Replacements in a nanobody designed against a Bacillaceae flagellar protein

Target, a flagellar protein from Bacillaceae (possibly a single domain): MSQRNIDIAPQTWDKIAHKAIEANKMGVTEALFITANAALIVSTENNKVITVMDRDEATSQIFTKINGTIIIDK

Starting nanobody binder, numbered sequentially along the chain: QVQLQESGGGLVQAGGSLRLSCAASGTLVSDYVMGWYRQAPGKERELVAGIHVVGGTIYADSVKSRFTISRDNAKNTVYLQMNSLKPEDTAVYYCAARYYDSPEYSYWGQGTQVTVSS

Backbone model:
């Protein structure tokens, strides 16, 4: 099975998890996370990453099912 | 009390495969950042693979594409599938757990020996 193993640092994963919890409390159910080298779709209600892509791939996408966007500097 | 128990280590020829298991008790593996670390004699313990609470995975460059970390919540167990093993992979492998907002792993298993012969 093909998996996306884009390099995301442990500290960045920690921030993603923290922000996903915060976003869910605000009513977000599916969020777009933008990091320095990746874009991620995260189910904040299920606390689970759905998709990981690099920033170049992300520029060609239209995100129609998210209801929140979180930008992480690193 | 959280306890982690590794199993599945052993002696294997280069090019072979092993699957390590880390069974948890006293908590759910899904609530923690879970990691596999290894330590060869005379070397510092190094991260091999991690799986985050949100399911994202992390691998050391030296094992990328050869090792796969996974989590089975029903069995409360984390696995490390190790393929294409090399003698350089010889080490004691440890399972570890931390909260996502903690900088350090708080819980460690006792380790399982993996020895890869040529």
């Amino acid at each position: 099975m093909s998996q996306r193993n884009i390099d995301i640092a442990p500290q960045t994963w920690d921030k993603i998890a923290h922000k996903a919890i915060e976003a869910n409390k605000m009513g977000v159910t599916e969020a777009l996370f933008i990091t320095a080298n990746a874009a991620l779709i995260v189910s904040t209600e299920n606390n689970k990453v759905i998709t990981v892509m690099d920033r170049d791939e992300a520029t060609s996408q239209i995100f129609t099912k998210i209801n929140g966007t979180i930008i992480i500097d690193k | 009390q959280v306890q982690l128990q590794e199993s599945g280590g052993g002696l294997v020829q280069a090019g072979g495969s092993l699957r390590l298991s880390c069974a948890a008790s006293g908590t759910l593996v899904s609530d923690y950042v879970m990691g596999w670390y290894r330590q060869a004699p005379g070397k510092e313990r190094e991260l091999v693979a991690g799986i985050h609470v949100v399911g994202g995975t992390i691998y050391a460059d030296s094992v990328k594409s050869r090792f796969t970390i996974s989590r089975d919540n029903a069995k409360n167990t984390v696995y490390l599938q190790m393929n294409s093993l090399k003698p350089e992979d010889t080490a004691v492998y440890y399972c570890a757990a931390r909260y996502y907002d903690s900088p350090e792993y708080s819980y460690w298993g006792q380790g399982t020996q993996v020895t890869v012969s040529s």

All structures and binding changes described here come from a prediction model's assessment of each interface, not from measurement.

Mutant 1. T57Y, in CDR2, is favored by the calculation. The threonine only grazes target W13, whereas the tyrosine packs against target Q3, and that added reach probably helps. Binder V53 also gains a backbone hydrogen bond to target K48, although binder R71 now lies near that like-charged lysine. T57Y enters the parent sequence.

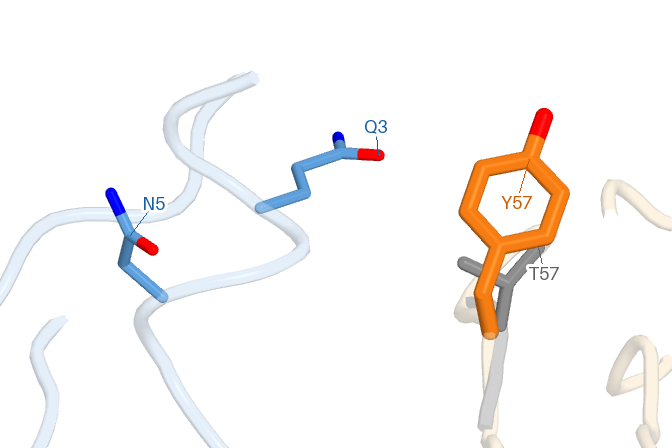
T57Y beside target Q3 and N5, with the old side chain in gray, the new one in orange and target residues in blue. Only one of the repeated predictions is pictured each time, with dashes for its possible hydrogen bonds; the text goes by what most predictions agree on, which may be fewer bonds.

Mutant 2. Y100F, in CDR3, is predicted to stabilize the complex. Either ring packs on A17, H18 and I21 of a target helix, so the contacts alone do not explain the gain. This largely nonpolar patch may suit a ring with no hydroxyl to desolvate. The parent sequence now carries T57Y/Y100F.

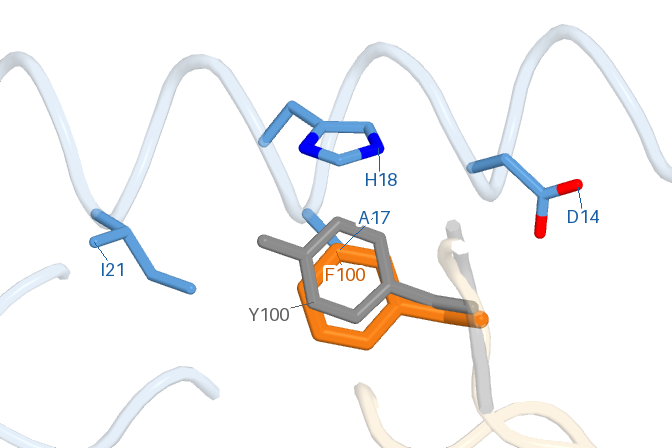
Y100F with target D14, A17, H18 and I21.

Mutant 3. The calculation disfavors Y57R. In the parent sequence, Y57 packs on target M1 and Q3, and its backbone hydrogen-bonds to target Q3 and W13. Arginine keeps only a marginal contact with W13, suggesting that this flexible, charged side chain holds the target's N-terminal loop poorly.

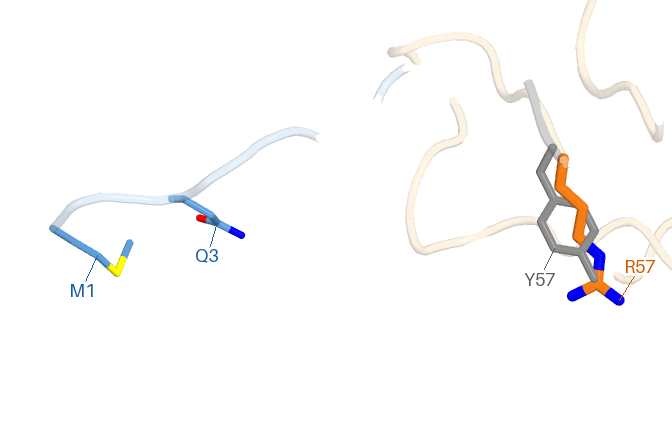
Y57R with target M1 and Q3.

Mutant 4. R98H, in CDR3, is predicted to destabilize the complex severely. The arginine forms a salt bridge with target D14, while the mutant cannot be placed with confidence. Histidine is shorter and mostly neutral, so it probably supplies neither the reach nor the charge to pair with the aspartate.

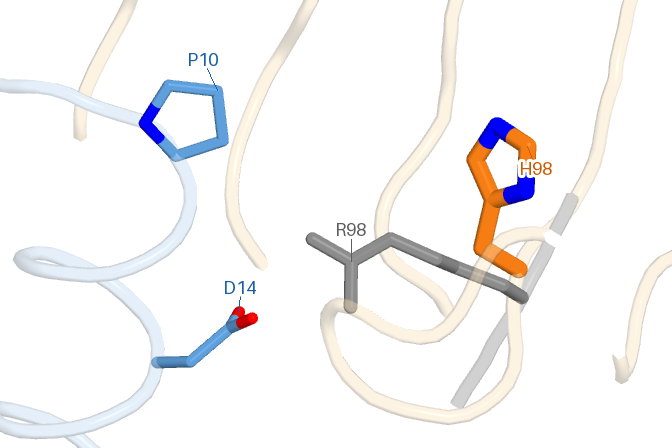
R98H laid onto the parent's pose, with target P10 and D14.

Mutant 5. Y57D is strongly disfavored by the calculation. The tyrosine's packing and backbone hydrogen bonds give way to no consistent target contact. A short, well-solvated carboxylate seems a poor partner for target M1 and Q3. Binder D61 also leaves the vicinity of like-charged target D7, but any relief is evidently too small to compensate.

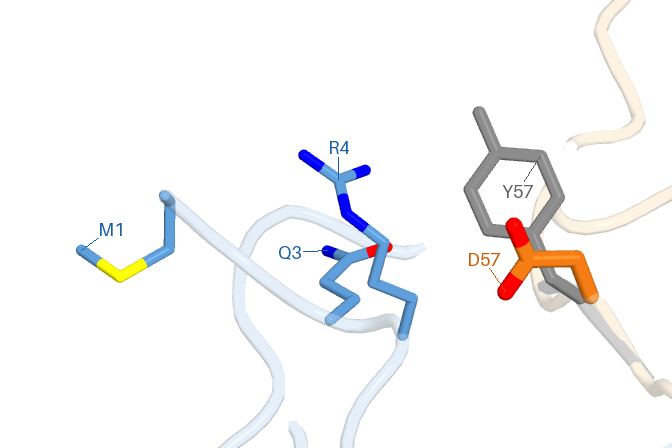
Y57D with target M1, Q3 and R4.

Mutant 6. For G56D, in CDR2, the prediction is a large destabilization. The glycine lies lightly against target M1, Q3 and W13, and the aspartate mutant has no reliable binding geometry. There may be no room for a side chain here, or the loop may need backbone angles that only glycine adopts easily.

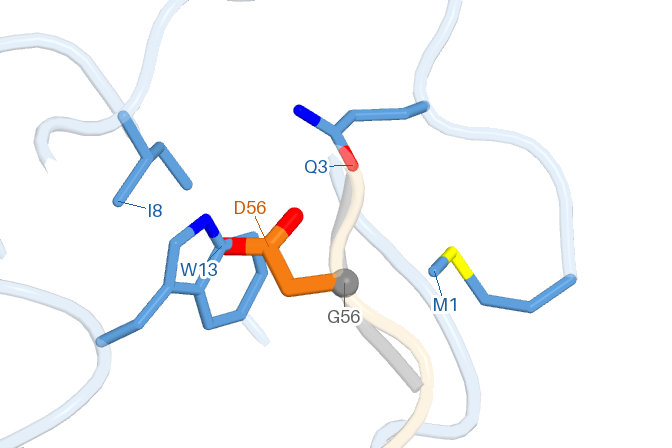
G56D laid onto the parent's pose, with target M1, Q3, I8 and W13.

Mutant 7. F100I is predicted to destabilize the complex. Isoleucine keeps the packing on target H18 but gives up A17 and I21, so hydrophobicity without the ring's breadth appears insufficient. Binder H52 gains a hydrogen bond to the backbone of target D14, and binder D101 gains one to target H18. However, the backbone bonds from binder V53 to target K48 and from binder Y57 to target W13 are lost.

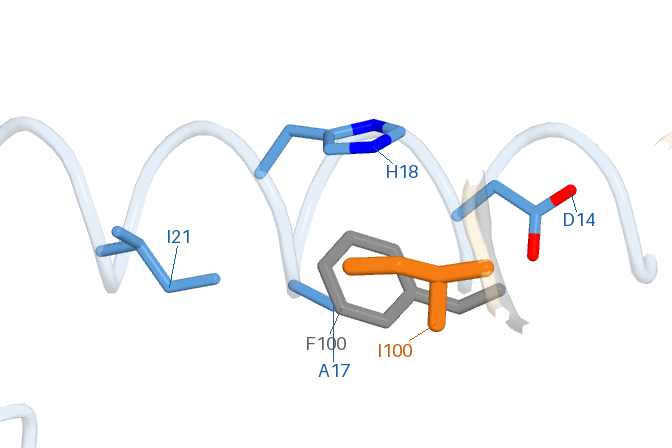
F100I with target D14, A17, H18 and I21.

Mutant 8. The calculation strongly disfavors G56R. Glycine's light contacts give way to a complex that cannot be modelled confidently. Since opposite charges fare alike here, crowding or backbone strain is a likelier cause than the sign of the charge.

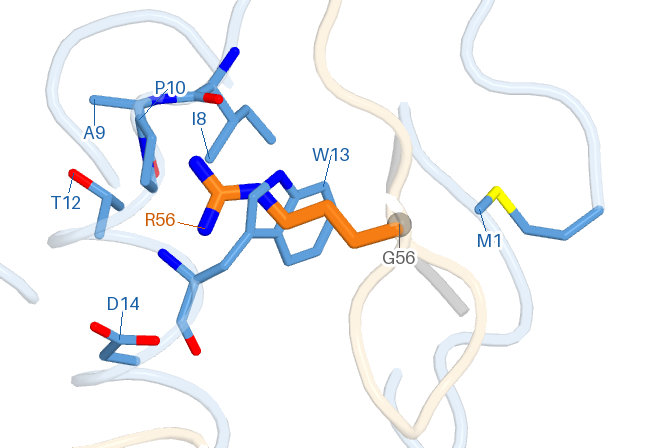
G56R laid onto the parent's pose, with target M1, I8, P10 and W13 among the residues drawn.

Mutant 9. D101T, in CDR3, is disfavored by the calculation. The aspartate only brushes target H18, whereas the threonine packs on target I21 and N47 and hydrogen-bonds to N47. These contacts belong to a different binding pose, however, so they are not simply additions to the parent's interface, and they do not explain the loss.

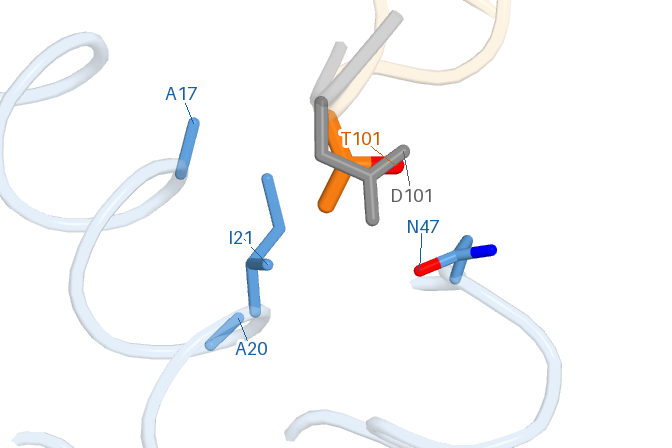
D101T with the old binder laid onto the new pose, beside target A17, A20, I21 and N47.

Mutant 10. A large predicted destabilization follows H52L, in CDR2. The histidine packs on target W13 and hydrogen-bonds to target D14, and no dependable pose emerges with leucine. Leucine offers nonpolar surface but no side-chain hydrogen bond, which suggests that this site needs polarity as well as packing.

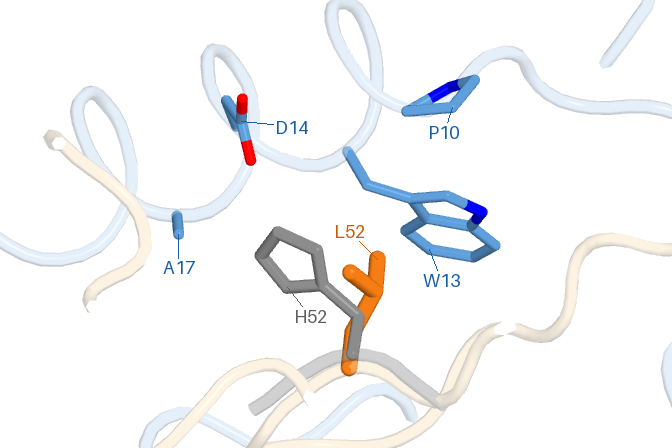
H52L laid onto the parent's pose, with target P10, W13, D14 and A17.

Mutant 11. Y57L leaves the predicted stability essentially unchanged. Leucine retains the backbone hydrogen bond to target Q3, though not the tyrosine's packing or its bond to target W13. An aromatic ring thus seems dispensable if the link to Q3 survives. The parent sequence keeps Y57.

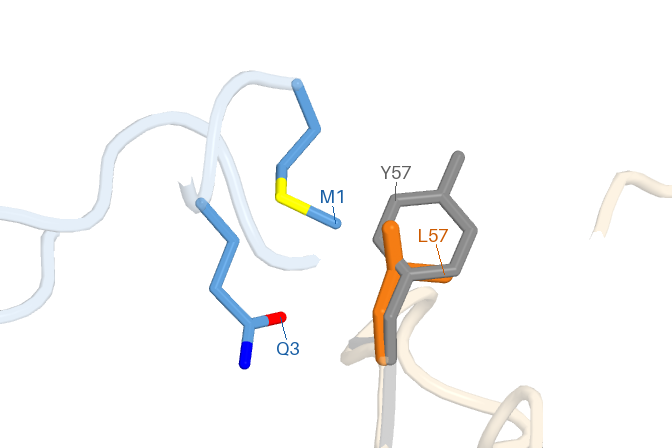
Y57L with target M1 and Q3.

Mutant 12. Y57E is predicted to destabilize the complex. Like arginine, glutamate loses the tyrosine's hold on target M1 and Q3 and merely skims target W13. The penalty is milder than with aspartate, but charge of either sign appears unsuitable here.

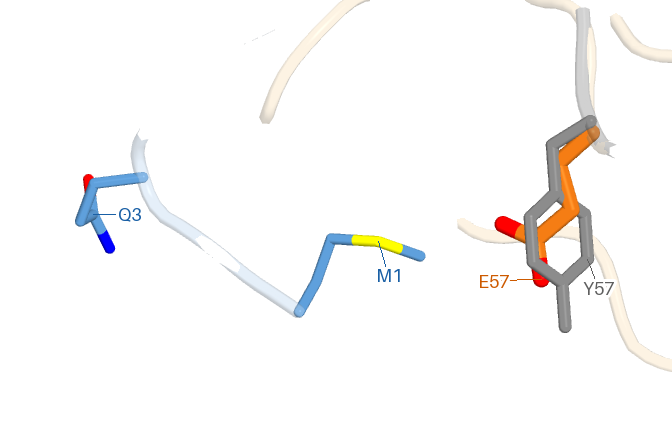
Y57E with target M1 and Q3.

Mutant 13. With Y57G, the calculation strongly disfavors the complex and finds no convincing pose. Glycine could in principle make the same backbone hydrogen bonds as tyrosine. It removes the packing on target M1 and Q3, though, and beside binder G56 it may leave CDR2 too flexible.

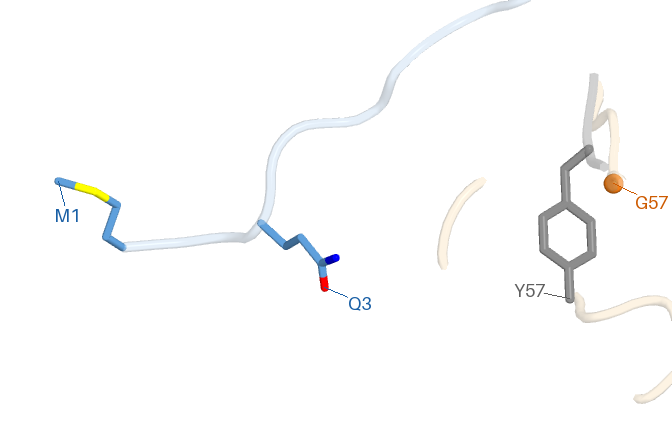
Y57G with target M1 and Q3.

Mutant 14. G56W is predicted to destabilize the complex greatly. Where glycine rests near target M1, Q3 and W13, the indole yields no trustworthy arrangement. Acidic, basic and aromatic replacements now share this result, consistent with tight space or a backbone that needs glycine.

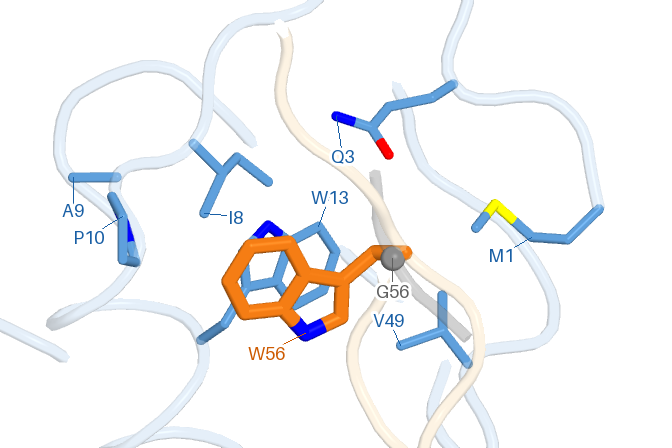
G56W laid onto the parent's pose, with target M1, Q3, I8, W13 and V49 among the residues drawn.

Mutant 15. V54A, in CDR2, is heavily disfavored by the calculation. The valine packs on W13 and A17 of the target helix and on N47 and V49 of a target strand, and it forms a backbone-to-backbone hydrogen bond with V49. With alanine the pose becomes uncertain. The branched side chain probably fills the space between helix and strand and steadies that backbone pairing.

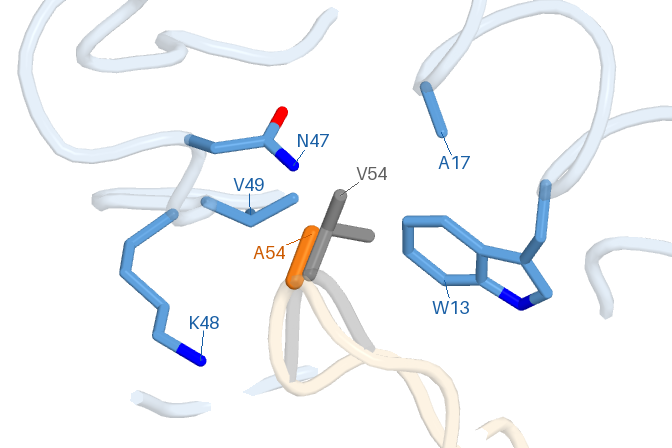
V54A laid onto the parent's pose, with target W13, A17, N47, K48 and V49.

Mutant 16. The calculation disfavors Y57W. Tryptophan preserves the packing on target M1 and the backbone hydrogen bond to target W13, but loses contact with target Q3. Leucine keeps its bond to Q3 at no predicted cost, so engaging Q3 seems to matter more than ring size.

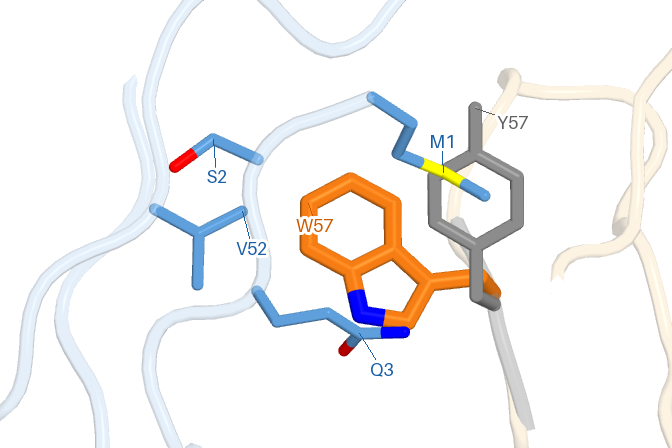
Y57W with target M1, S2, Q3 and V52.

Mutant 17. I58F, in CDR2, is predicted to stabilize the complex. Both side chains pack on target P10 and W13, but a flat aromatic ring may fit the proline and indole surfaces better. Binder D61 also moves away from target D7, which may ease repulsion, although the same change does not rescue Y57D. The parent sequence becomes T57Y/I58F/Y100F.

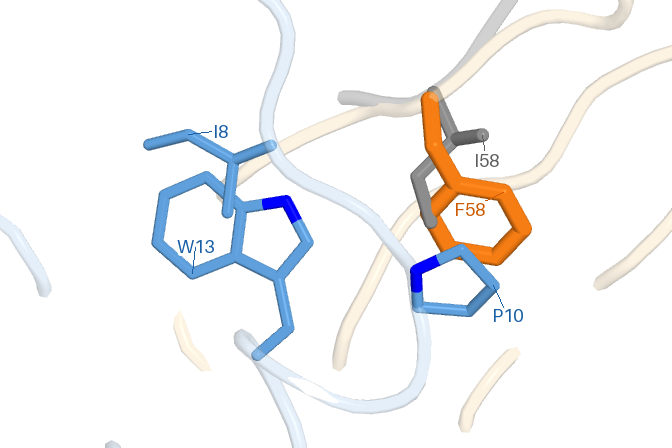
I58F with target I8, P10 and W13.

Mutant 18. F100H is disfavored by the calculation. Histidine packs only on target A17, losing the phenylalanine's contacts with H18 and I21. The smaller, more polar ring probably covers this face of the helix less well.

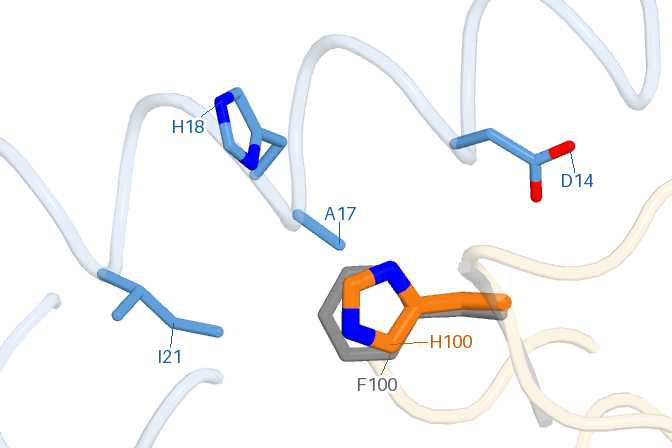
F100H with target D14, A17, H18 and I21.

Mutant 19. F58L is predicted to destabilize the complex sharply. Leucine still packs on target P10 and W13, but neighboring binder Y57 loses its backbone hydrogen bonds to target Q3 and W13. Those bonds are present with either isoleucine or phenylalanine at 58, so side-chain shape here may help position the adjacent backbone.

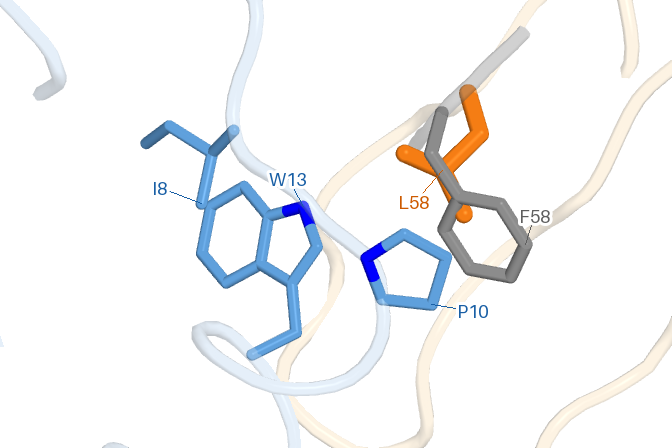
F58L with target I8, P10 and W13.

The best design overall is T57Y/I58F/Y100F, which the calculation favors far above the starting nanobody and models with a confident interface.

Its sequence: QVQLQESGGGLVQAGGSLRLSCAASGTLVSDYVMGWYRQAPGKERELVAGIHVVGGYFYADSVKSRFTISRDNAKNTVYLQMNSLKPEDTAVYYCAARYFDSPEYSYWGQGTQVTVSS

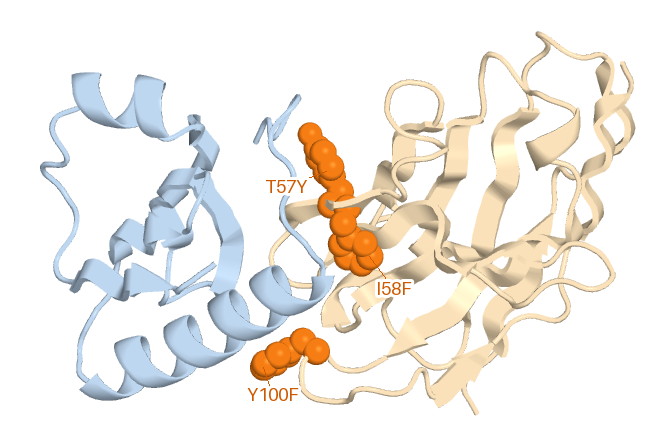
The whole final complex, with the target in pale blue, the binder in pale orange and the side chains that differ from the start as orange spheres.

Against this target, the predictions favor a CDR2 that fits closely around target W13. Binder V54 supplies branched nonpolar bulk between helix and strand, with the backbones of V53 and V54 bonding to target K48 and V49. Binder position 58 does best with phenylalanine against target P10 and W13. Position 57 favors tyrosine or leucine, uncharged residues that keep a backbone bond to target Q3, and position 56 favors glycine.

Along the target helix, the predictions favor phenylalanine at binder position 100, spanning target A17, H18 and I21. Target D14 is best met by a hydrogen bond from binder H52 and a salt bridge from binder R98. Framework K64 of the binder also pairs with target D7, though it is untested.

The replacements to avoid in the binder, by these calculations, are charged or bulky side chains at 56; charge, glycine or tryptophan at 57; leucine at 52 or 58; alanine at 54; histidine at 98; isoleucine or histidine at 100; and threonine at 101, which comes with a different pose.